The target is an HTH luxR-type domain-containing protein from Cytophagales, possibly just one domain of it: MKTLDYSSLMDHKIRRIIRQEEFRLSHIKHFQKLTPREKEIIELVIEGLSNKEIGEMLFISRCTVEQHRKNINRKLSIRNAMQLYSYALAFDLI

The starting nanobody, numbered sequentially along its chain, was: QVQLQESGGGLVQAGGSLRLSCAASGSTLDNYDIGWYRQAPGKEREQVAGIFTDGSADYADSVKGRFTISRDNDTVYLQMNSLKPEDTAVYYCAARDVSLPRALRRIKYWGQGTQVTVSS

Folding the sequences together gives this model.
Amino acid sequence: MKTLDYSSLMDHKIRRIIRQEEFRLSHIKHFQKLTPREKEIIELVIEGLSNKEIGEMLFISRCTVEQHRKNINRKLSIRNAMQLYSYALAFDLI
Amino acid sequence: QVQLQESGGGLVQAGGSLRLSCAASGSTLDNYDIGWYRQAPGKEREQVAGIFTDGSADYADSVKGRFTISRDNDTVYLQMNSLKPEDTAVYYCAARDVSLPRALRRIKYWGQGTQVTVSS
């Protein structure tokens, strides 16, 4: 029989931490392919900056930002922002 | 902490060349990415070129093949060839310290700007 107390709330937080660590361990080989520049770009993407704004921040052209984002997607085997956000959370890019 | 000073601007006829310099004081540029930007009257500031700590460079499409960014110790140069009237703008150099923690790398240090005017 389940009892509701403060340990139940703590259990939810612990499970979330465990899932993030499981994601990190299973995706670390993908993450390790990223360059420092690519990690900077991910941070800015997650904050909601446009490719133009990212280029202005990093002293690169918008076209170069677009190419970096294609390479990031390929290296991480991702197709959408939710998948990118999972990497950012698990590897402390946010 | 780092202060940037541009020089080399001026008036030049279309098809001519200018070489801009961006000199640092207060610190070395070893850990800095450096960018050149320009702003024409009534227009948004735009990226022109960047040079990075790994020695690579990047250019806006509008200047590719005509402009070259380079560095020599604590000075960064922008060689501008085949100048056009649409290159007329105030040119600014900017620097960011890439040795800092991620959040602090967004701080940019700007020069005062140098006017480039290309007449037809």

All structures and binding effects here are model predictions, and experiments might show something different.

Trial 1 made three mutations in the binder's CDR2: G to L at position 50, F to L at position 52 and Y to L at position 59. Binder F52 had rested against target R37, F59 and I60, while G50 only grazed target F59 and Y59 grazed target S61. The set was predicted to be strongly deleterious, and the starting design remained the baseline. The variant had no reliable pose, so its contacts could not be read. Losing the aromatic ring or crowding the glycine site could have been responsible, but the mutations were not separated.

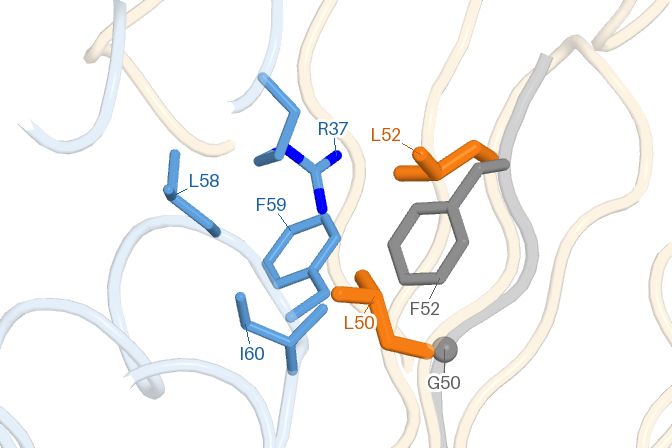
F52L and G50L are laid onto the earlier pose near target R37, L58, F59 and I60, with old side chains gray, new ones orange and target residues blue. Dashes in these pictures mark polar contacts in a single prediction; only those that persist from model to model count as bonds in the text.

Trial 2 changed A to V at position 94 in CDR3, where the alanine lay against target F59. This was computed to be favorable, and V94 entered the baseline. The valine met the same ring, and its extra methyl groups probably filled the space beside it more snugly. Binder F52 lost its contact with target R37, at no evident net cost.

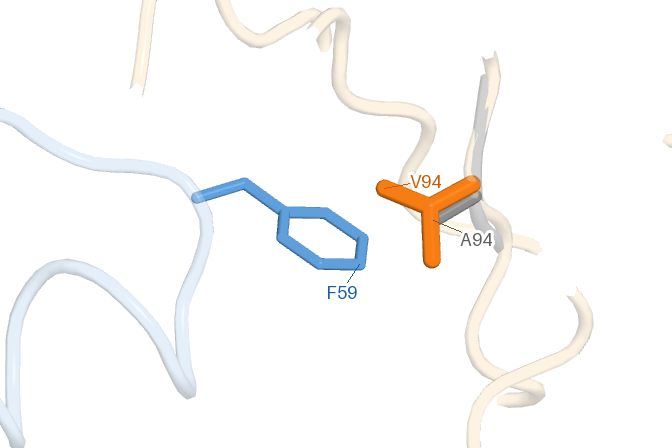
A94V is shown with target F59.

Trial 3 changed D to S at position 58 in CDR2. The aspartate had sat against target I60 and T64, hydrogen bonding to the backbone of S61 and to the side chains of S61 and T64. The mutation was predicted to be highly deleterious and was dropped. Serine retained only the contact with I60, and a new contact between binder K108 and target M57 did not compensate. A short, neutral side chain probably could not replace a carboxylate that accepted hydrogen bonds from both backbone and hydroxyl groups.

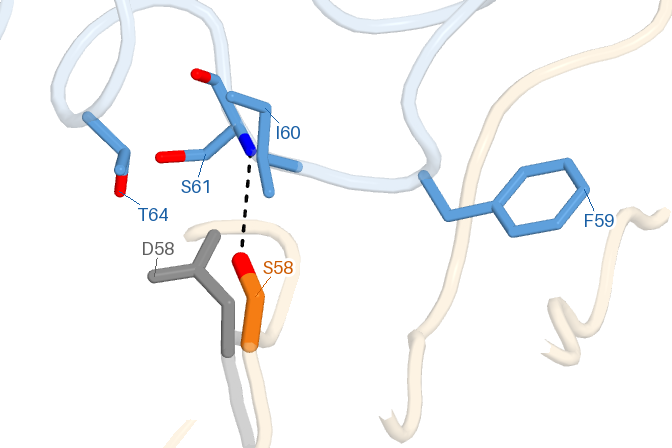
D58S is shown with target F59, I60, S61 and T64.

Trial 4 changed N to E at position 31, a CDR1 site with no consistent contact with the target. The prediction was neutral, and the baseline stood. Glutamate found no partner either, so the added charge presumably faced solvent.

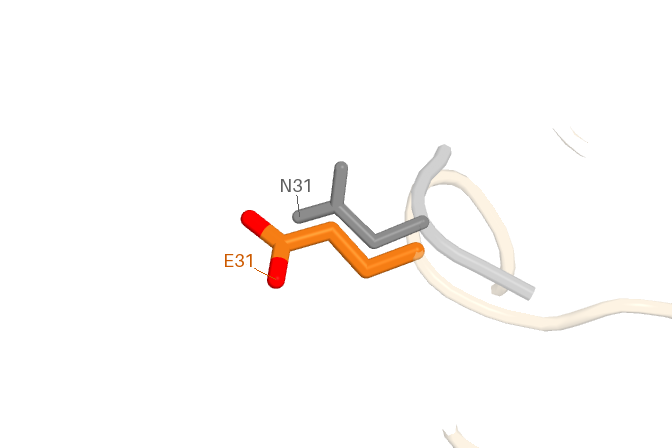
N31E is shown, with no target residue near enough to draw.

In trial 5, the mutation was R to H at position 96 in CDR3. The arginine had formed a salt bridge with target E40 and leaned on F59, although it also lay near the like charge of target R37. The change was computed to be very unfavorable and was not kept. Histidine still met F59 but lost the salt bridge, probably because it is shorter and mostly uncharged. Relief from the nearby positive charge did not offset this, nor did new contacts from binder R105 to target E47 and binder K108 to target M57.

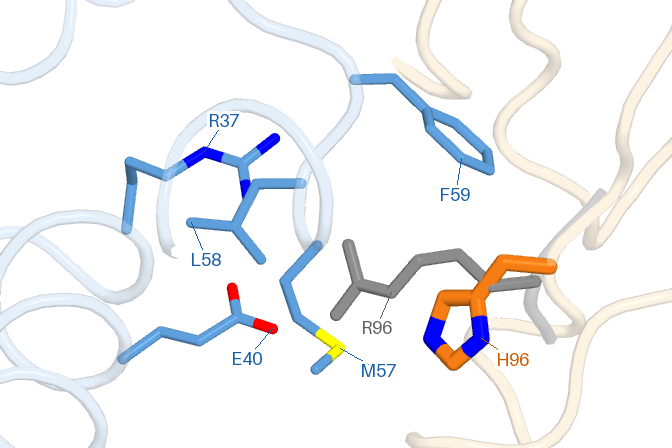
R96H is shown with target R37, E40, M57, L58 and F59.

Trial 6 changed I to P at position 107, where the CDR3 isoleucine had no lasting hold on the target. This was predicted to be neutral, so I107 stayed. Proline settled against target M57 and F59, but neighboring binder K108 came away from F59. The loop seems to have traded one contact with this hydrophobic surface for another of similar worth.

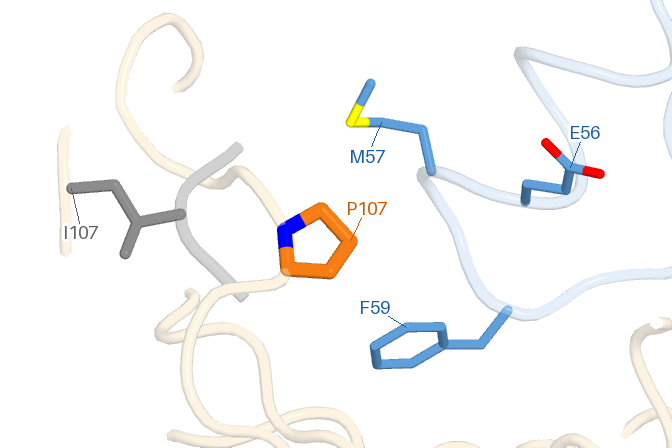
I107P is shown with target E56, M57 and F59, with the old binder laid onto the new pose.

Trial 7 changed F to I at position 52, whose ring lay against target F59 and I60 in the baseline. The result was computed to be unfavorable, and the phenylalanine was retained. Isoleucine only brushed target R37 and L58. Binder K108 gained contacts with target E56 and M57, but binder Y37 stopped packing against E56, binder D58 stopped packing against T64, and the salt bridge from binder E44 to target K52 broke. Hydrophobicity alone was apparently insufficient, and the reach and flat face of the ring may have helped seat the surrounding interface.

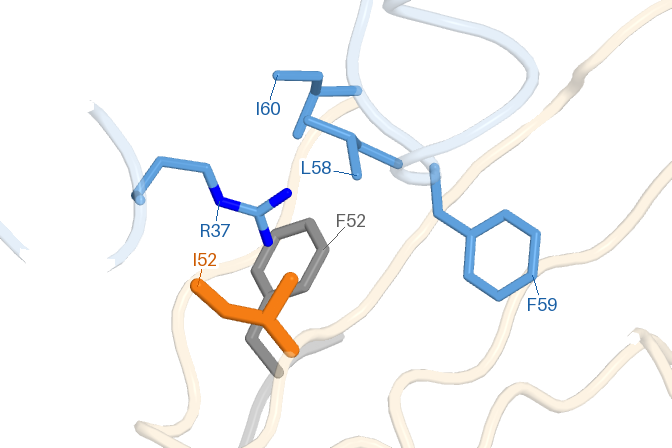
F52I is shown with target R37, L58, F59 and I60.

Trial 8 changed Y to F at binder position 59, which made only glancing contact with target S61. Removing the hydroxyl was predicted to be neutral, and the baseline was unchanged. Phenylalanine skimmed S61 in the same way, suggesting that the hydroxyl did little for the interface.

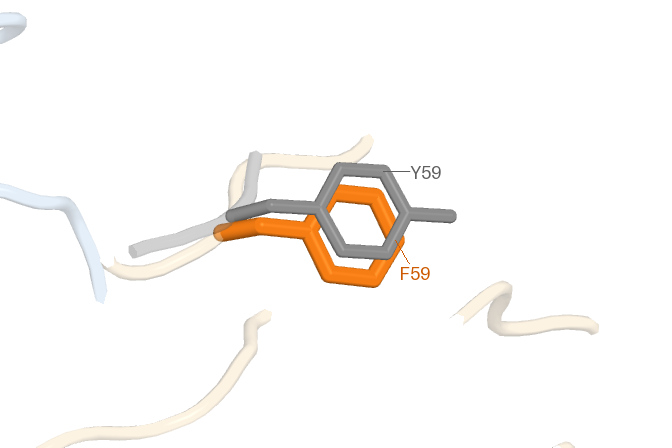
Y59F is shown, with no target residue close enough to include.

In trial 9, the mutation was S to G at position 56, a CDR2 residue that had no steady partner on the target in this baseline. It was computed to make no real difference and was set aside. Glycine made no contact either, and any added flexibility appeared to be tolerated.

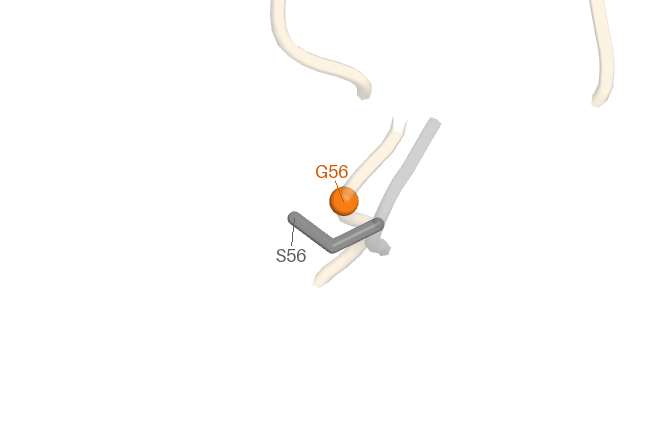
S56G is shown without target residues, as none lies close enough.

Trial 10 changed I to V at position 34 in CDR1, at the very edge of contact with target F59. The predicted effect was neutral, and the mutation was not adopted. Valine was equally peripheral, as might be expected from trimming one carbon off a similar side chain. Binder R102 gained a hydrogen bond to the backbone of target D92 without a clear benefit.

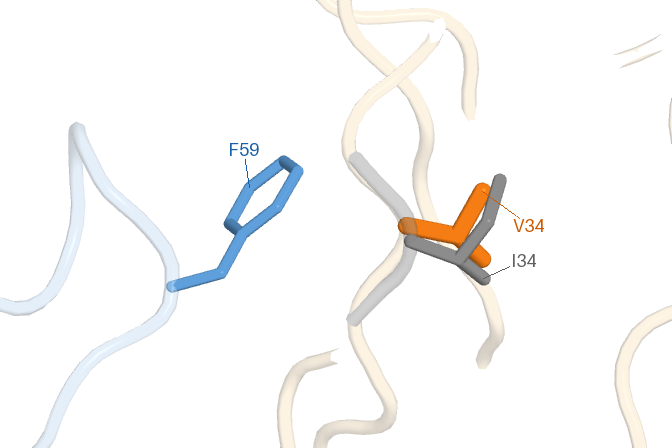
I34V is shown with target F59.

Trial 11 changed P to G at position 101, a CDR3 residue that did not regularly touch the target. This mutation was predicted to be beneficial and joined V94 in the baseline. Glycine made no contact itself, but binder R102 gained a hydrogen bond to the backbone of target I94, binder R105 formed a salt bridge with target E40, and binder F52 again met target R37. Proline restricts the backbone, so removing it plausibly let the loop bring its arginines into better positions.

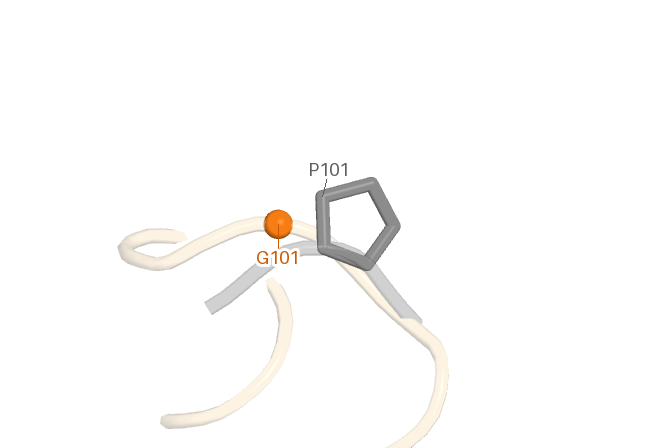
P101G is shown, with no target residue within drawing range.

Trial 12 combined I to V at position 34, A to R at position 103 and K to H at position 108. Binder I34 had grazed target F59, A103 had no stable contact, and K108 had rested on F59. Together they were computed to be favorable, and all three were carried forward. H108 lay against both target M57 and F59 and hydrogen bonded to the M57 backbone, while framework Q47 gained contact with target S61. V34 stayed peripheral and R103 found no partner. Histidine's ring offers both a packing face and polar nitrogens, which may suit this site, but it was not tested alone and the gain belongs to the set.

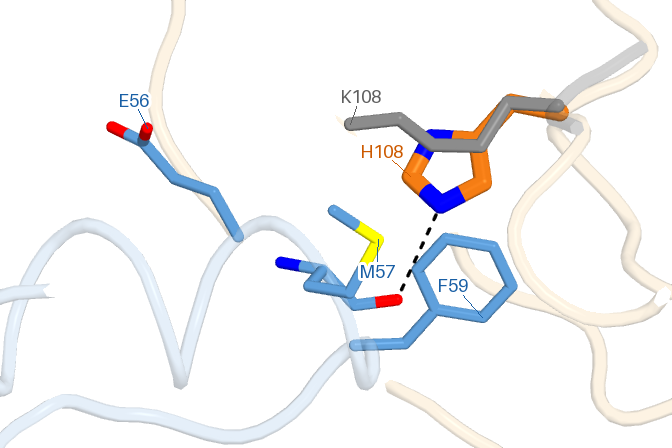
K108H is shown with target E56, M57 and F59.

Trial 13 repeated Y to F at binder position 59 on the updated baseline, where the tyrosine still only skimmed target S61. The mutation was again predicted to be neutral and was left out. Phenylalanine kept the same faint contact, so the hydroxyl seemed dispensable in both backgrounds.

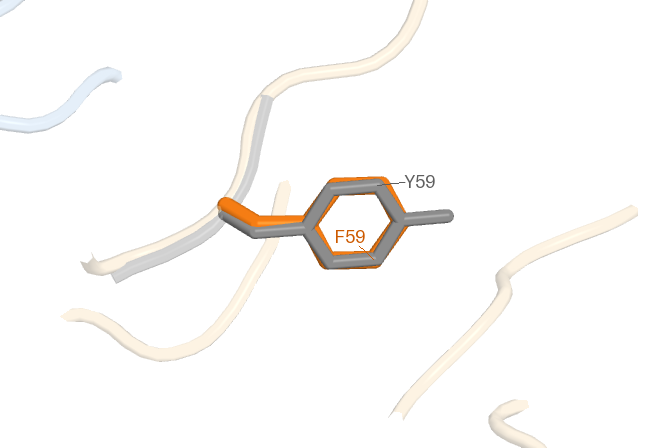
Y59F is shown, with no target residue near enough to appear.

Trial 14 changed F to P at position 52, D to E at position 58 and H to K at position 108. Binder F52 had covered target R37, F59 and I60, D58 had engaged I60, S61 and T64, and H108 had held M57 and F59. The combination was computed to be strongly unfavorable and was discarded. E58 preserved the aspartate's contacts, and K108 still lay on M57 and F59, with its hydrogen bond moved to the backbone of target E56. P52, however, only brushed R37 and I60. Binder D33 gained a salt bridge with target R37, but binder R96 came near that same positive charge, the bridge from binder E44 to target K52 was lost, and binder Q47 stopped packing against I60 and S61. Losing the ring is a plausible cause given trial 7, though the other mutations may have contributed.

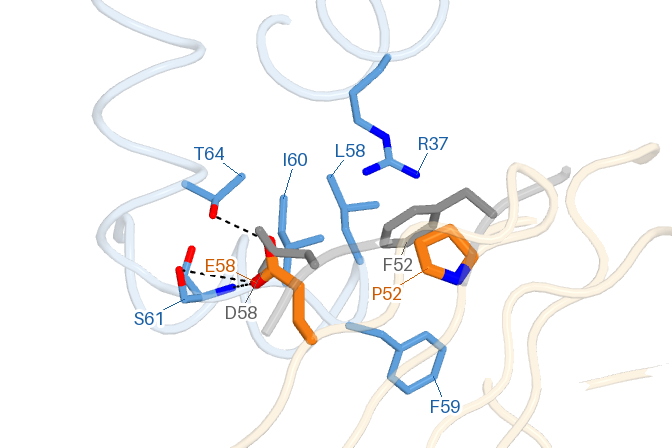
D58E and F52P are shown with target R37, L58, F59, I60, S61 and T64.

Trial 15 changed S to V at position 56, R to K at position 96 and R to K at position 105. In this baseline, binder S56 hydrogen bonded to target R37, both arginines formed salt bridges with target E40, and R96 also lay on F59. A large deleterious effect was predicted, and none of the mutations was kept. K105 maintained its bridge, but K96 retained only F59 and V56 lost the hydrogen bond. Binder F52 also left target R37, and binder R102 lost its bonds to the backbone of target D92 and I94. Lysine, like histidine, failed to engage E40 from position 96, suggesting that arginine's reach and shape mattered beyond its charge, although this trial did not isolate that effect.

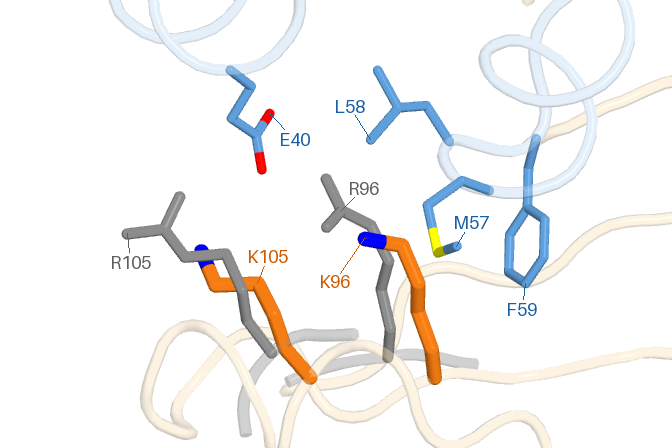
R96K and R105K are shown with target E40, M57, L58 and F59.

Trial 16 changed D to Y at position 33, S to Y at position 56 and R to Y at position 102. Binder D33 had lain against target F59, S56 had bonded to R37, and R102 had paired with E43 and bonded to the backbone of D92 and I94. This set was computed to be very unfavorable, and the baseline held. The pose shifted, with Y33 hydrogen bonding to target R37, Y56 meeting T35 and P36, and Y102 lying against L44, E47, L49 and M57. Despite other new contacts, the framework lost its hydrogen bonds to the backbone of target E56 and F59 and its salt bridge with K52. The bulky rings probably could not fit the original arrangement, and their packing did not appear to replace the lost polar interactions.

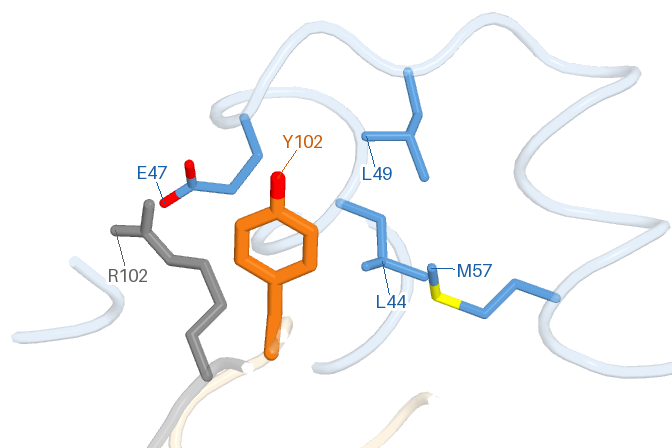
R102Y is shown with target L44, E47, L49 and M57, with the old binder laid onto the new pose.

The best design overall came from trial 12 and carried V34, V94, G101, R103 and H108. It was predicted to be far more favorable than the start, with a confidently modelled interface, and its sequence was: QVQLQESGGGLVQAGGSLRLSCAASGSTLDNYDVGWYRQAPGKEREQVAGIFTDGSADYADSVKGRFTISRDNDTVYLQMNSLKPEDTAVYYCVARDVSLGRRLRRIHYWGQGTQVTVSS

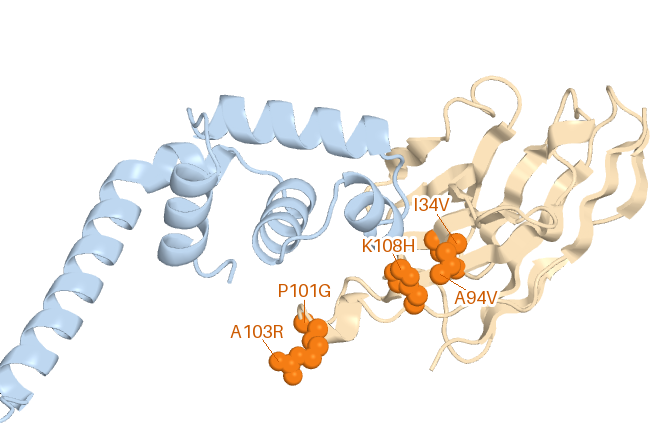
The final complex is shown with the target pale blue, the binder pale orange and the side chains that differ from the start as orange spheres.

For this target, the predictions favor close packing around its F59 and neighboring M57 and I60. On the binder, that meant an aromatic ring at position 52 and valine over alanine at 94, with histidine at 108 supported only as part of a combination. They favor a carboxylate at binder position 58 facing target S61 and T64, and arginine at 96 paired with target E40. Binder R102, R105 and R106 complemented the acidic helix face of target E40, E43 and E47, apparently helped by glycine at 101. Framework Y37, Q47 and E44 completed the modelled interface through the target's E56 and F59 backbone and its K52 side chain. Binder positions 31, 34, 59 and 107 each tolerated a single mutation with little effect. The predictions argue against removing the ring at 52, the acid at 58 or the arginine at 96, and against adding several bulky residues at once at the expense of these polar anchors.